Mutating a minibinder against an SgcJ/EcaC family oxidoreductase

The target, an SgcJ/EcaC family oxidoreductase from Actinomycetes: MVGLARSEAMTSCRSYAAQFAEDASYVIFMGDAMFGRAAIAQTHHEVFTRWQKGTRMAVKPVNVRMPNEFTVVVTTVGGIGTGDRIKFDKFQTFTLHRREGRWECVAFQNTEMSRRSKRAYRS

The starting binder: MFYLDEDFKALLASLLSVFEGDDYYYEVEVDKDKKTLTIIRKPYDPDKPENDEEYTLPFTVEQ

Folding the sequences together gives this model.
Amino acid sequence: MVGLARSEAMTSCRSYAAQFAEDASYVIFMGDAMFGRAAIAQTHHEVFTRWQKGTRMAVKPVNVRMPNEFTVVVTTVGGIGTGDRIKFDKFQTFTLHRREGRWECVAFQNTEMSRRSKRAYRS
Amino acid sequence: MFYLDEDFKALLASLLSVFEGDDYYYEVEVDKDKKTLTIIRKPYDPDKPENDEEYTLPFTVEQ
Repeated sequence: MVGLARSEAMTSCRSYAAQFAEDASYVIFMGDAMFGRAAIAQTHHEVFTRWQKGTRMAVKPVNVRMPNEFTVVVTTVGGIGTGDRIKFDKFQTFTLHRREGRWECVAFQNTEMSRRSKRAYRS
Repeated sequence: MFYLDEDFKALLASLLSVFEGDDYYYEVEVDKDKKTLTIIRKPYDPDKPENDEEYTLPFTVEQ
């Protein structure tokens, strides 16, 4: 099963990146930016393989905007942890765009909350 | 609102579900009359408690 788990992880990373536009931007909370599906897939793979078994990320959607009919911006609060002990200390922004009849994520950003926001969203 | 179709709902659900790992996934519903988006967290394992967390968010349409 170990070989299957690694193969499935690589497939999952490519499936994840396929949800992004070919020219999408992807900013992780540590301050690095990636551009394009290949970079997004590689970054997702590297982050995922470094996380301890049982670590997961969780998000709660808190805002949705439609600047126009072809654009949706979703803001979430989220973070990482194990089991039910998730620390919701980051904001995520997903920018979704309809292009040529299909919806894609064109931008993602994960940002550490200010101290005030951490208090406001503590659950 | 016209373009918030099944493709949109599948994309958003899939993006959010990645963050829940293997335990949970999201489904997305759109109410075009109320201009709301409902995001529902569900467990993959039918023996785990059904997650009653629903997030209904209104749209702010600027155009």

Every structure and outcome here is a computed prediction, with no laboratory measurement behind it.

Binder Asp7, in the helix, lies against target Trp103 and hydrogen-bonds to its backbone. What does D7G do?

Prediction: The mutation is neutral, and the starting design remains the baseline. Glycine only grazes Trp103, so the hydrogen bond appears dispensable.

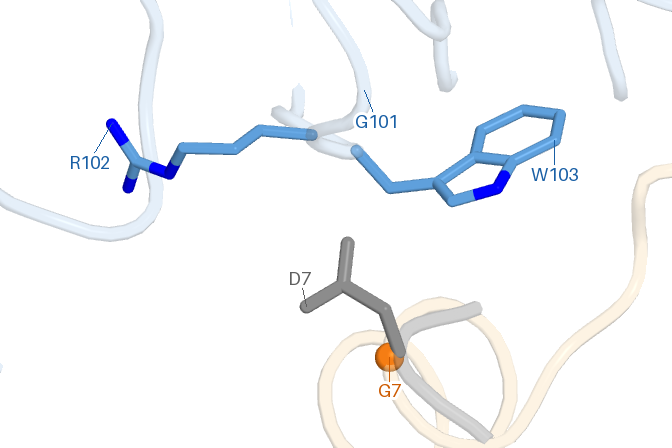
D7G near target Arg102 and Trp103, with the old side chain gray, the new one orange and target residues blue. Only one of the repeated predictions is pictured each time, with dashes for its possible hydrogen bonds; a bond that most other predictions lack is treated as absent in the text.

Binder Ser14 hydrogen-bonds to target Gln19, while binder Glu20 forms a salt bridge with target Arg56 and a backbone bond with Met57. How does S14W with E20Y fare?

Prediction: The pair is harmless but is not kept. Trp14 rests against the target helix around Tyr16, and Tyr20 covers target Met57 to Val59 and hydrogen-bonds to Gln92. Aromatic packing may offset the lost bonds, as may a new salt bridge from binder Asp23 to Arg56.

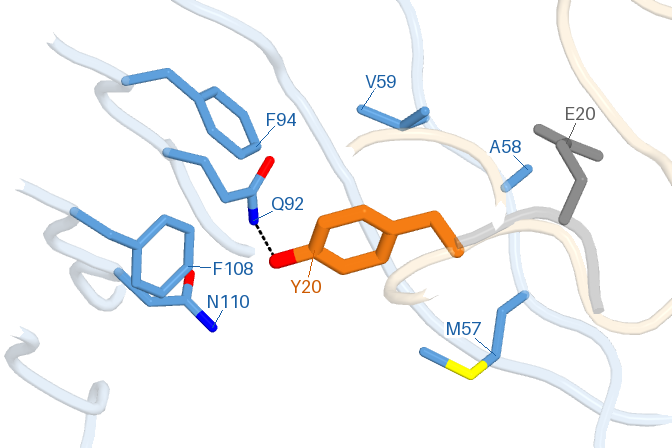
E20Y with target Met57, Ala58, Val59 and Gln92.

Binder Phe8 nestles among target Val72, Leu96 and Trp103, beside binder Asp7, which also touches Trp103. What follows from D7E with F8Y?

Prediction: Computed binding goes down sharply, and the binder cannot be placed reliably. Burying a hydroxyl in this hydrophobic patch is a plausible cause, though the longer Glu7 could contribute.

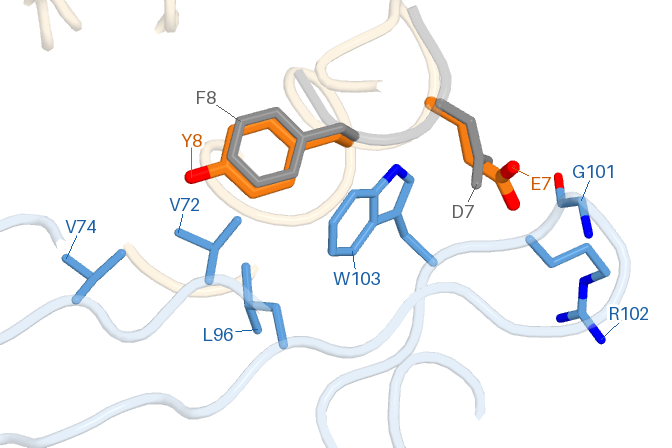
F8Y and D7E with target Val72, Leu96 and Trp103.

Binder Pro58, in the third strand, just brushes target Val64. Does P58K matter?

Prediction: It is neutral, leaving the baseline unchanged. Lys58 finds no lasting partner, suggesting a position peripheral to the interface.

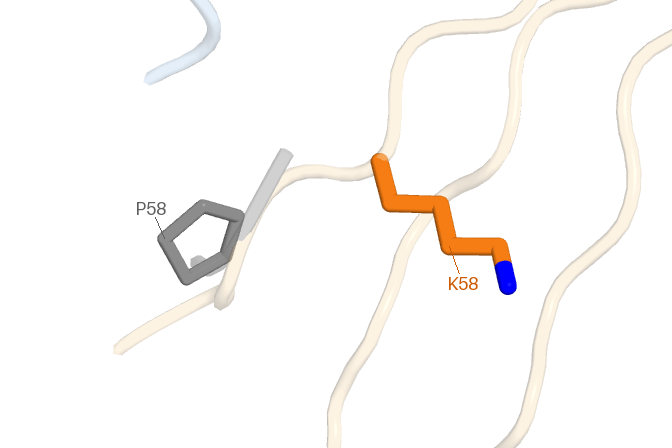
P58K, with the old binder overlaid on the new pose.

At the binder's N-terminus, Met1 lightly touches target Met66 and Glu69. What about M1S?

Prediction: It is beneficial, and this variant becomes the baseline. Ser1 only skims Glu69, so its contacts do not explain the gain. Elsewhere, binder Leu16 meets target Val59, and binder Glu20 and Tyr24 settle against Arg56.

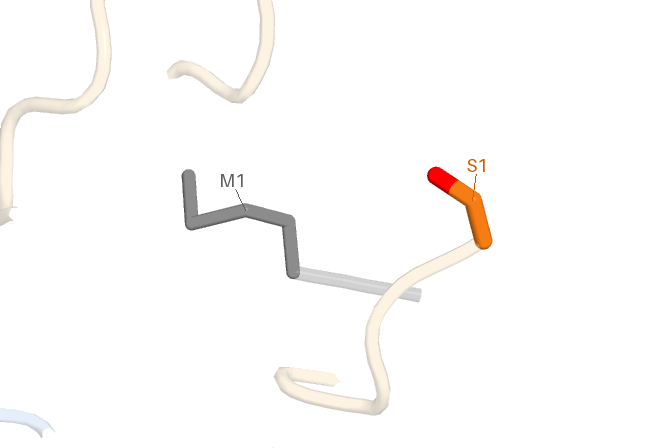
M1S, with the old binder overlaid on the new pose.

Binder Glu20 pairs with target Arg56, while binder Arg41, in the second strand, sits near that same positive charge. What is the effect of E20L with R41I?

Prediction: Computed binding goes down, and the pair is dropped. Leu20 touches target Ala58, Ile41 has no stable contact, and binder Tyr24 leaves Arg56. Removing a repulsion apparently fails to cover the losses, which cannot be assigned to either mutation here.

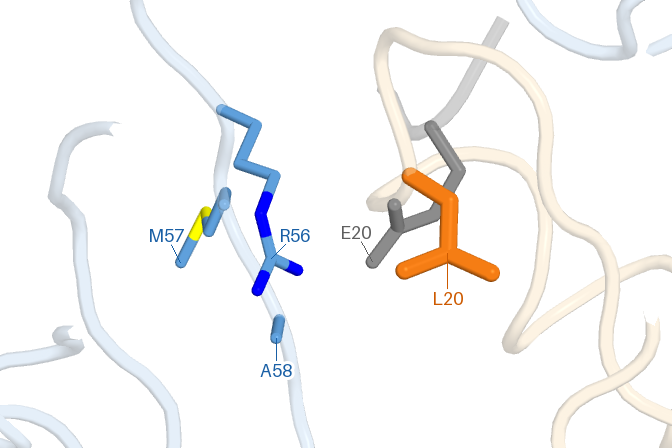
E20L with target Arg56, Met57 and Ala58.

Binder Asp22, in the loop after the helix, has no consistent target partner. How does D22P fare?

Prediction: It is deleterious. Pro22 grazes target Trp51, while binder Glu20 and Tyr24 lose their packing against Arg56. Proline's rigid backbone may misplace these neighbors.

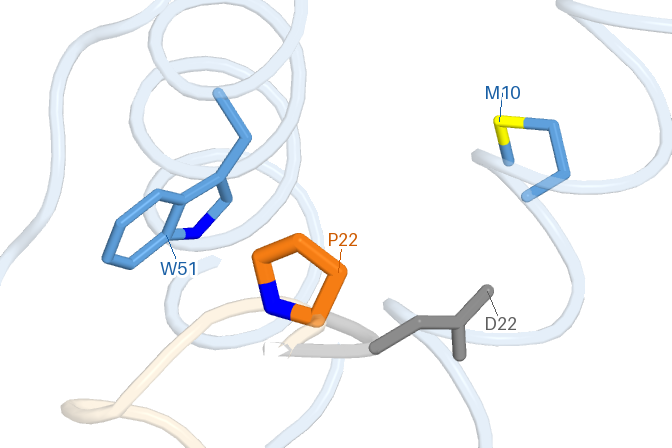
D22P with target Met10 and Trp51.

In the binder's terminal loops, Phe2 makes no lasting target contact and Thr60 only brushes target Met66. What do F2N and T60K do together?

Prediction: The variant is expected to be a stronger binder and becomes the baseline. Neither new residue engages the target more, although binder Tyr3 shifts from target Phe70 and Arg98 toward Met66. The contacts give no clear reason, and the credit cannot be divided.

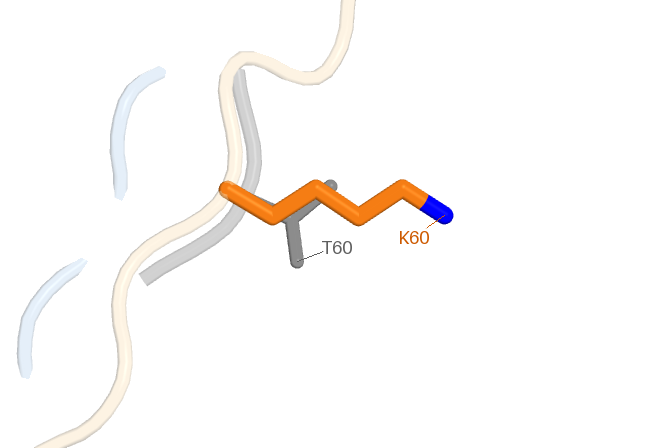
T60K, with no target residue near enough to draw.

On this baseline, binder Asp22 still lacks a target partner. What does D22P do here?

Prediction: It is harmful again. Pro22 makes no lasting contact, and the binder loses Phe19's backbone bond to target Met57, along with the hold of Glu20 and Tyr24 on Arg56. This too suggests a distorted loop.

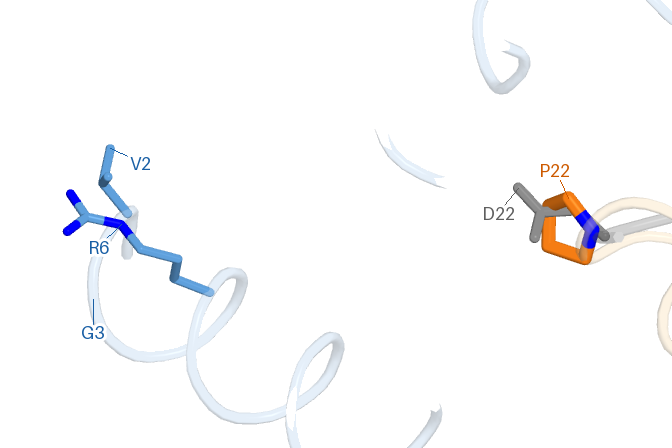
D22P with target Val2, Gly3 and Arg6.

Binder Glu20 bridges to target Arg56 and leans on Ala58. What happens with E20A?

Prediction: The mutation is neutral and is not kept. Ala20 hardly reaches the target, while binder Phe19 gains target Val59 and Gln92. The salt bridge seems optional, which casts suspicion on R41I in the earlier pair.

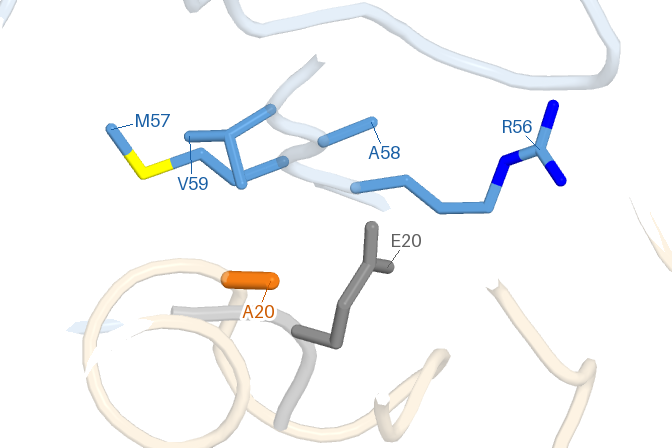
E20A with target Arg56, Met57 and Ala58.

Binder Leu11, in the helix, contacts target Gln19, Leu96, Trp103 and Glu104. How does L11N compare?

Prediction: It is harmless, and the baseline stands. Asn11 stays against Trp103 and hydrogen-bonds to its backbone and to Gln19. These bonds probably compensate for lost packing at the hydrophobic patch's polar rim.

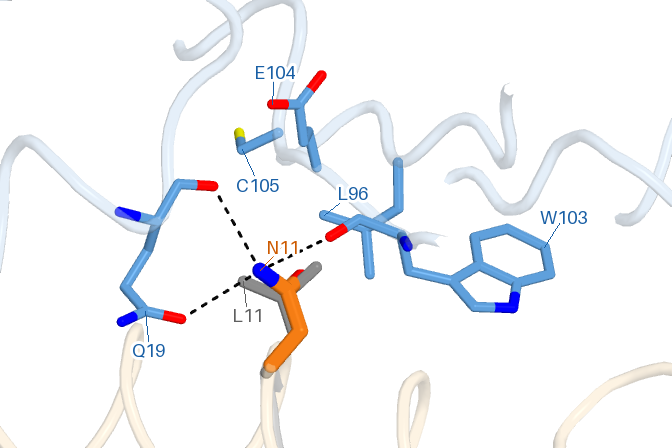
L11N with target Gln19, Leu96 and Trp103.

Binder Ser14 hydrogen-bonds to target Gln19, and binder Phe19 meets target Met57 through both packing and a backbone bond. What does S14E with F19Q do?

Prediction: Computed binding holds level, and neither mutation is kept. Glu14 touches target Met10 and Gln19. The binder's new Gln19 retains the Met57 contacts and hydrogen-bonds to target Tyr16, so an aromatic ring seems unnecessary.

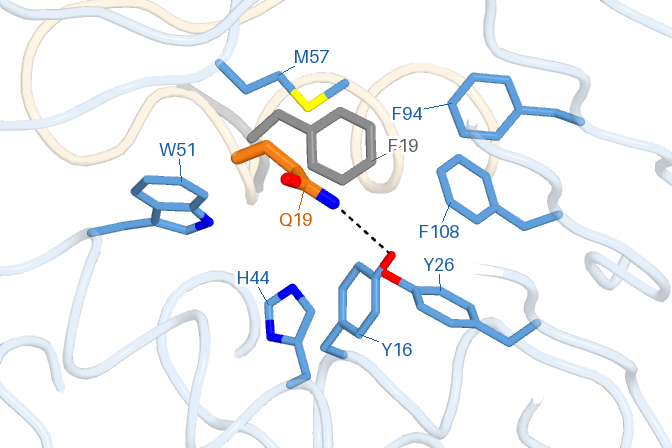
F19Q with target Tyr16, Met57 and Phe94.

Binder Arg41, still near target Arg56, now hydrogen-bonds to the backbone of Val59. What does R41I do alone?

Prediction: It is deleterious. Ile41 touches target Lys60 but cannot supply the hydrogen bond, and binder Phe19 loses its backbone bond to Met57. Arginine's reach and polarity may outweigh the repulsion, though the Val59 bond also vanished harmlessly with E20A.

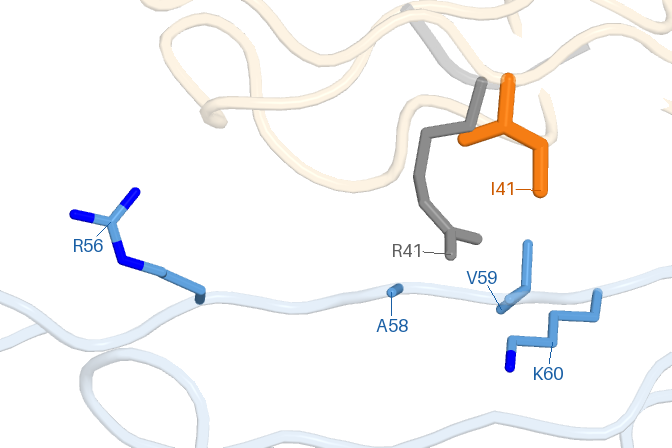
R41I with target Arg56, Val59 and Lys60.

Binder Phe19 adjoins target Met57, and binder Tyr55, in the third strand, covers target Lys60 and Pro61. How does F19Q with Y55W fare?

Prediction: The pair is neutral and is set aside. Binder Gln19 now meets target Phe48, while Trp55 keeps tyrosine's partners, suggesting that either flat ring suits this surface.

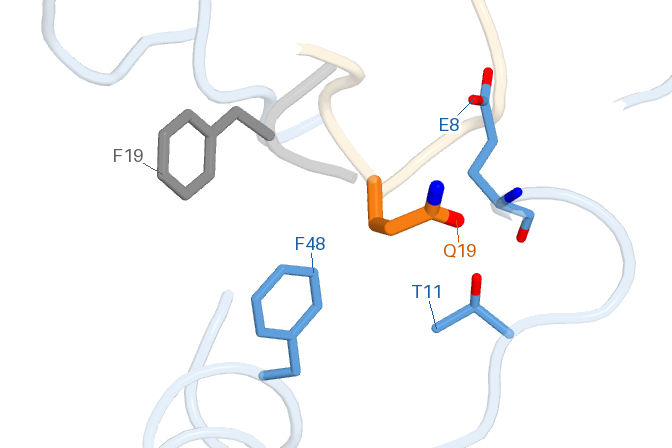
F19Q with target Glu8, Thr11 and Phe48, the old binder overlaid on the new pose.

Binder Tyr3 rests against target Met66 and Glu69 and makes a backbone hydrogen bond with Trp103. What about Y3E?

Prediction: It is harmless but is not adopted. Glu3 retains only Met66, so the other contacts probably add little.

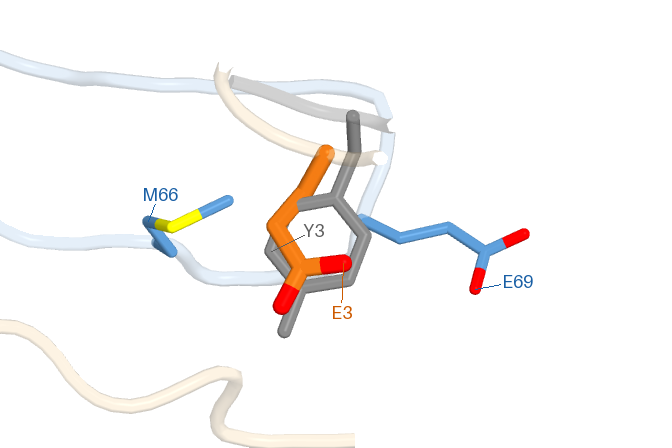
Y3E with target Met66 and Glu69.

Binder Tyr24, in the first strand, lies against target Arg56. What does Y24W do?

Prediction: Computed binding goes down. Trp24 scarcely reaches Arg56, and binder Glu20 and Arg41 lose their bonds to target Arg56 and Val59, respectively. The larger ring may fit poorly and unsettle this area.

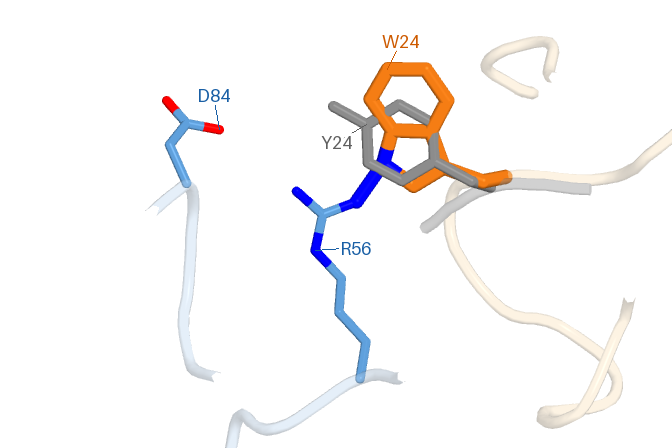
Y24W with target Arg56 and Asp84.

Binder Tyr3 touches target Met66, Glu69 and Trp103, while binder Leu57 runs along the target strand from Pro61 to Val64. What comes of Y3K with L57I?

Prediction: The variant is expected to be a weaker binder. Lys3 reaches target Glu69, Phe70 and Arg98, and Ile57 keeps leucine's partners, but binder Val61 loses target Asn68 and Glu69. Lysine's charge near Arg98 or isoleucine's branching could be responsible.

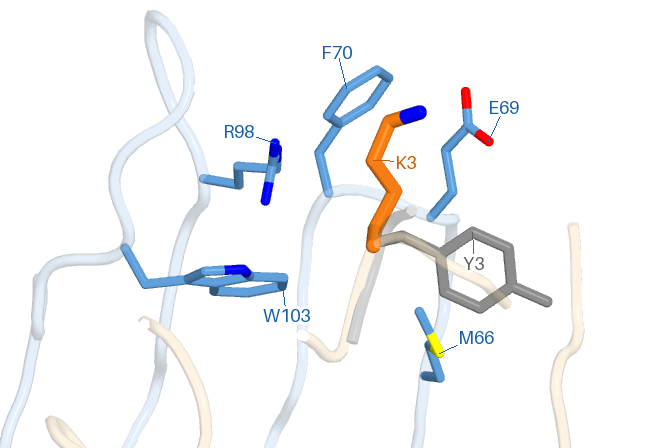
Y3K with target Glu69, Phe70, Arg98 and Trp103.

The best design carries M1S, F2N and T60K. Its interface is confidently modelled, and its predicted binding is far better than the starting design's, although none of these residues makes substantial target contact.

Its sequence: SNYLDEDFKALLASLLSVFEGDDYYYEVEVDKDKKTLTIIRKPYDPDKPENDEEYTLPFKVEQ

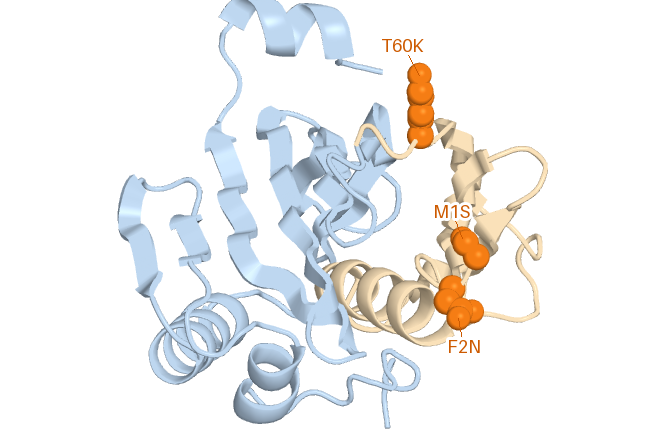
The final complex, with the target pale blue, the binder pale orange and the mutated side chains as orange spheres.

The predictions favor a binder helix that presents hydrophobic side chains, Phe8, Leu12, Leu15 and Leu16, to the target surface formed by Val72, Val74, Phe94, Leu96 and Trp103. Binder Leu37, Ile39, Leu57 and an aromatic residue at 55 cover target Lys60 to Val64, and the binder's tail grips Arg65 to Glu69. Most of these roles are inferred from contacts alone.

Near target Arg56 and Val59, the predictions favor keeping binder Tyr24, Arg41 and the non-proline loop residue Asp22. Binder positions 3, 7, 11, 14, 19, 20 and 58 tolerate at least some change, and the computed gains come from polar residues near the termini. The changes to avoid are proline at 22, tryptophan at 24, isoleucine at 41, and the pairs Y3K with L57I and, above all, D7E with F8Y.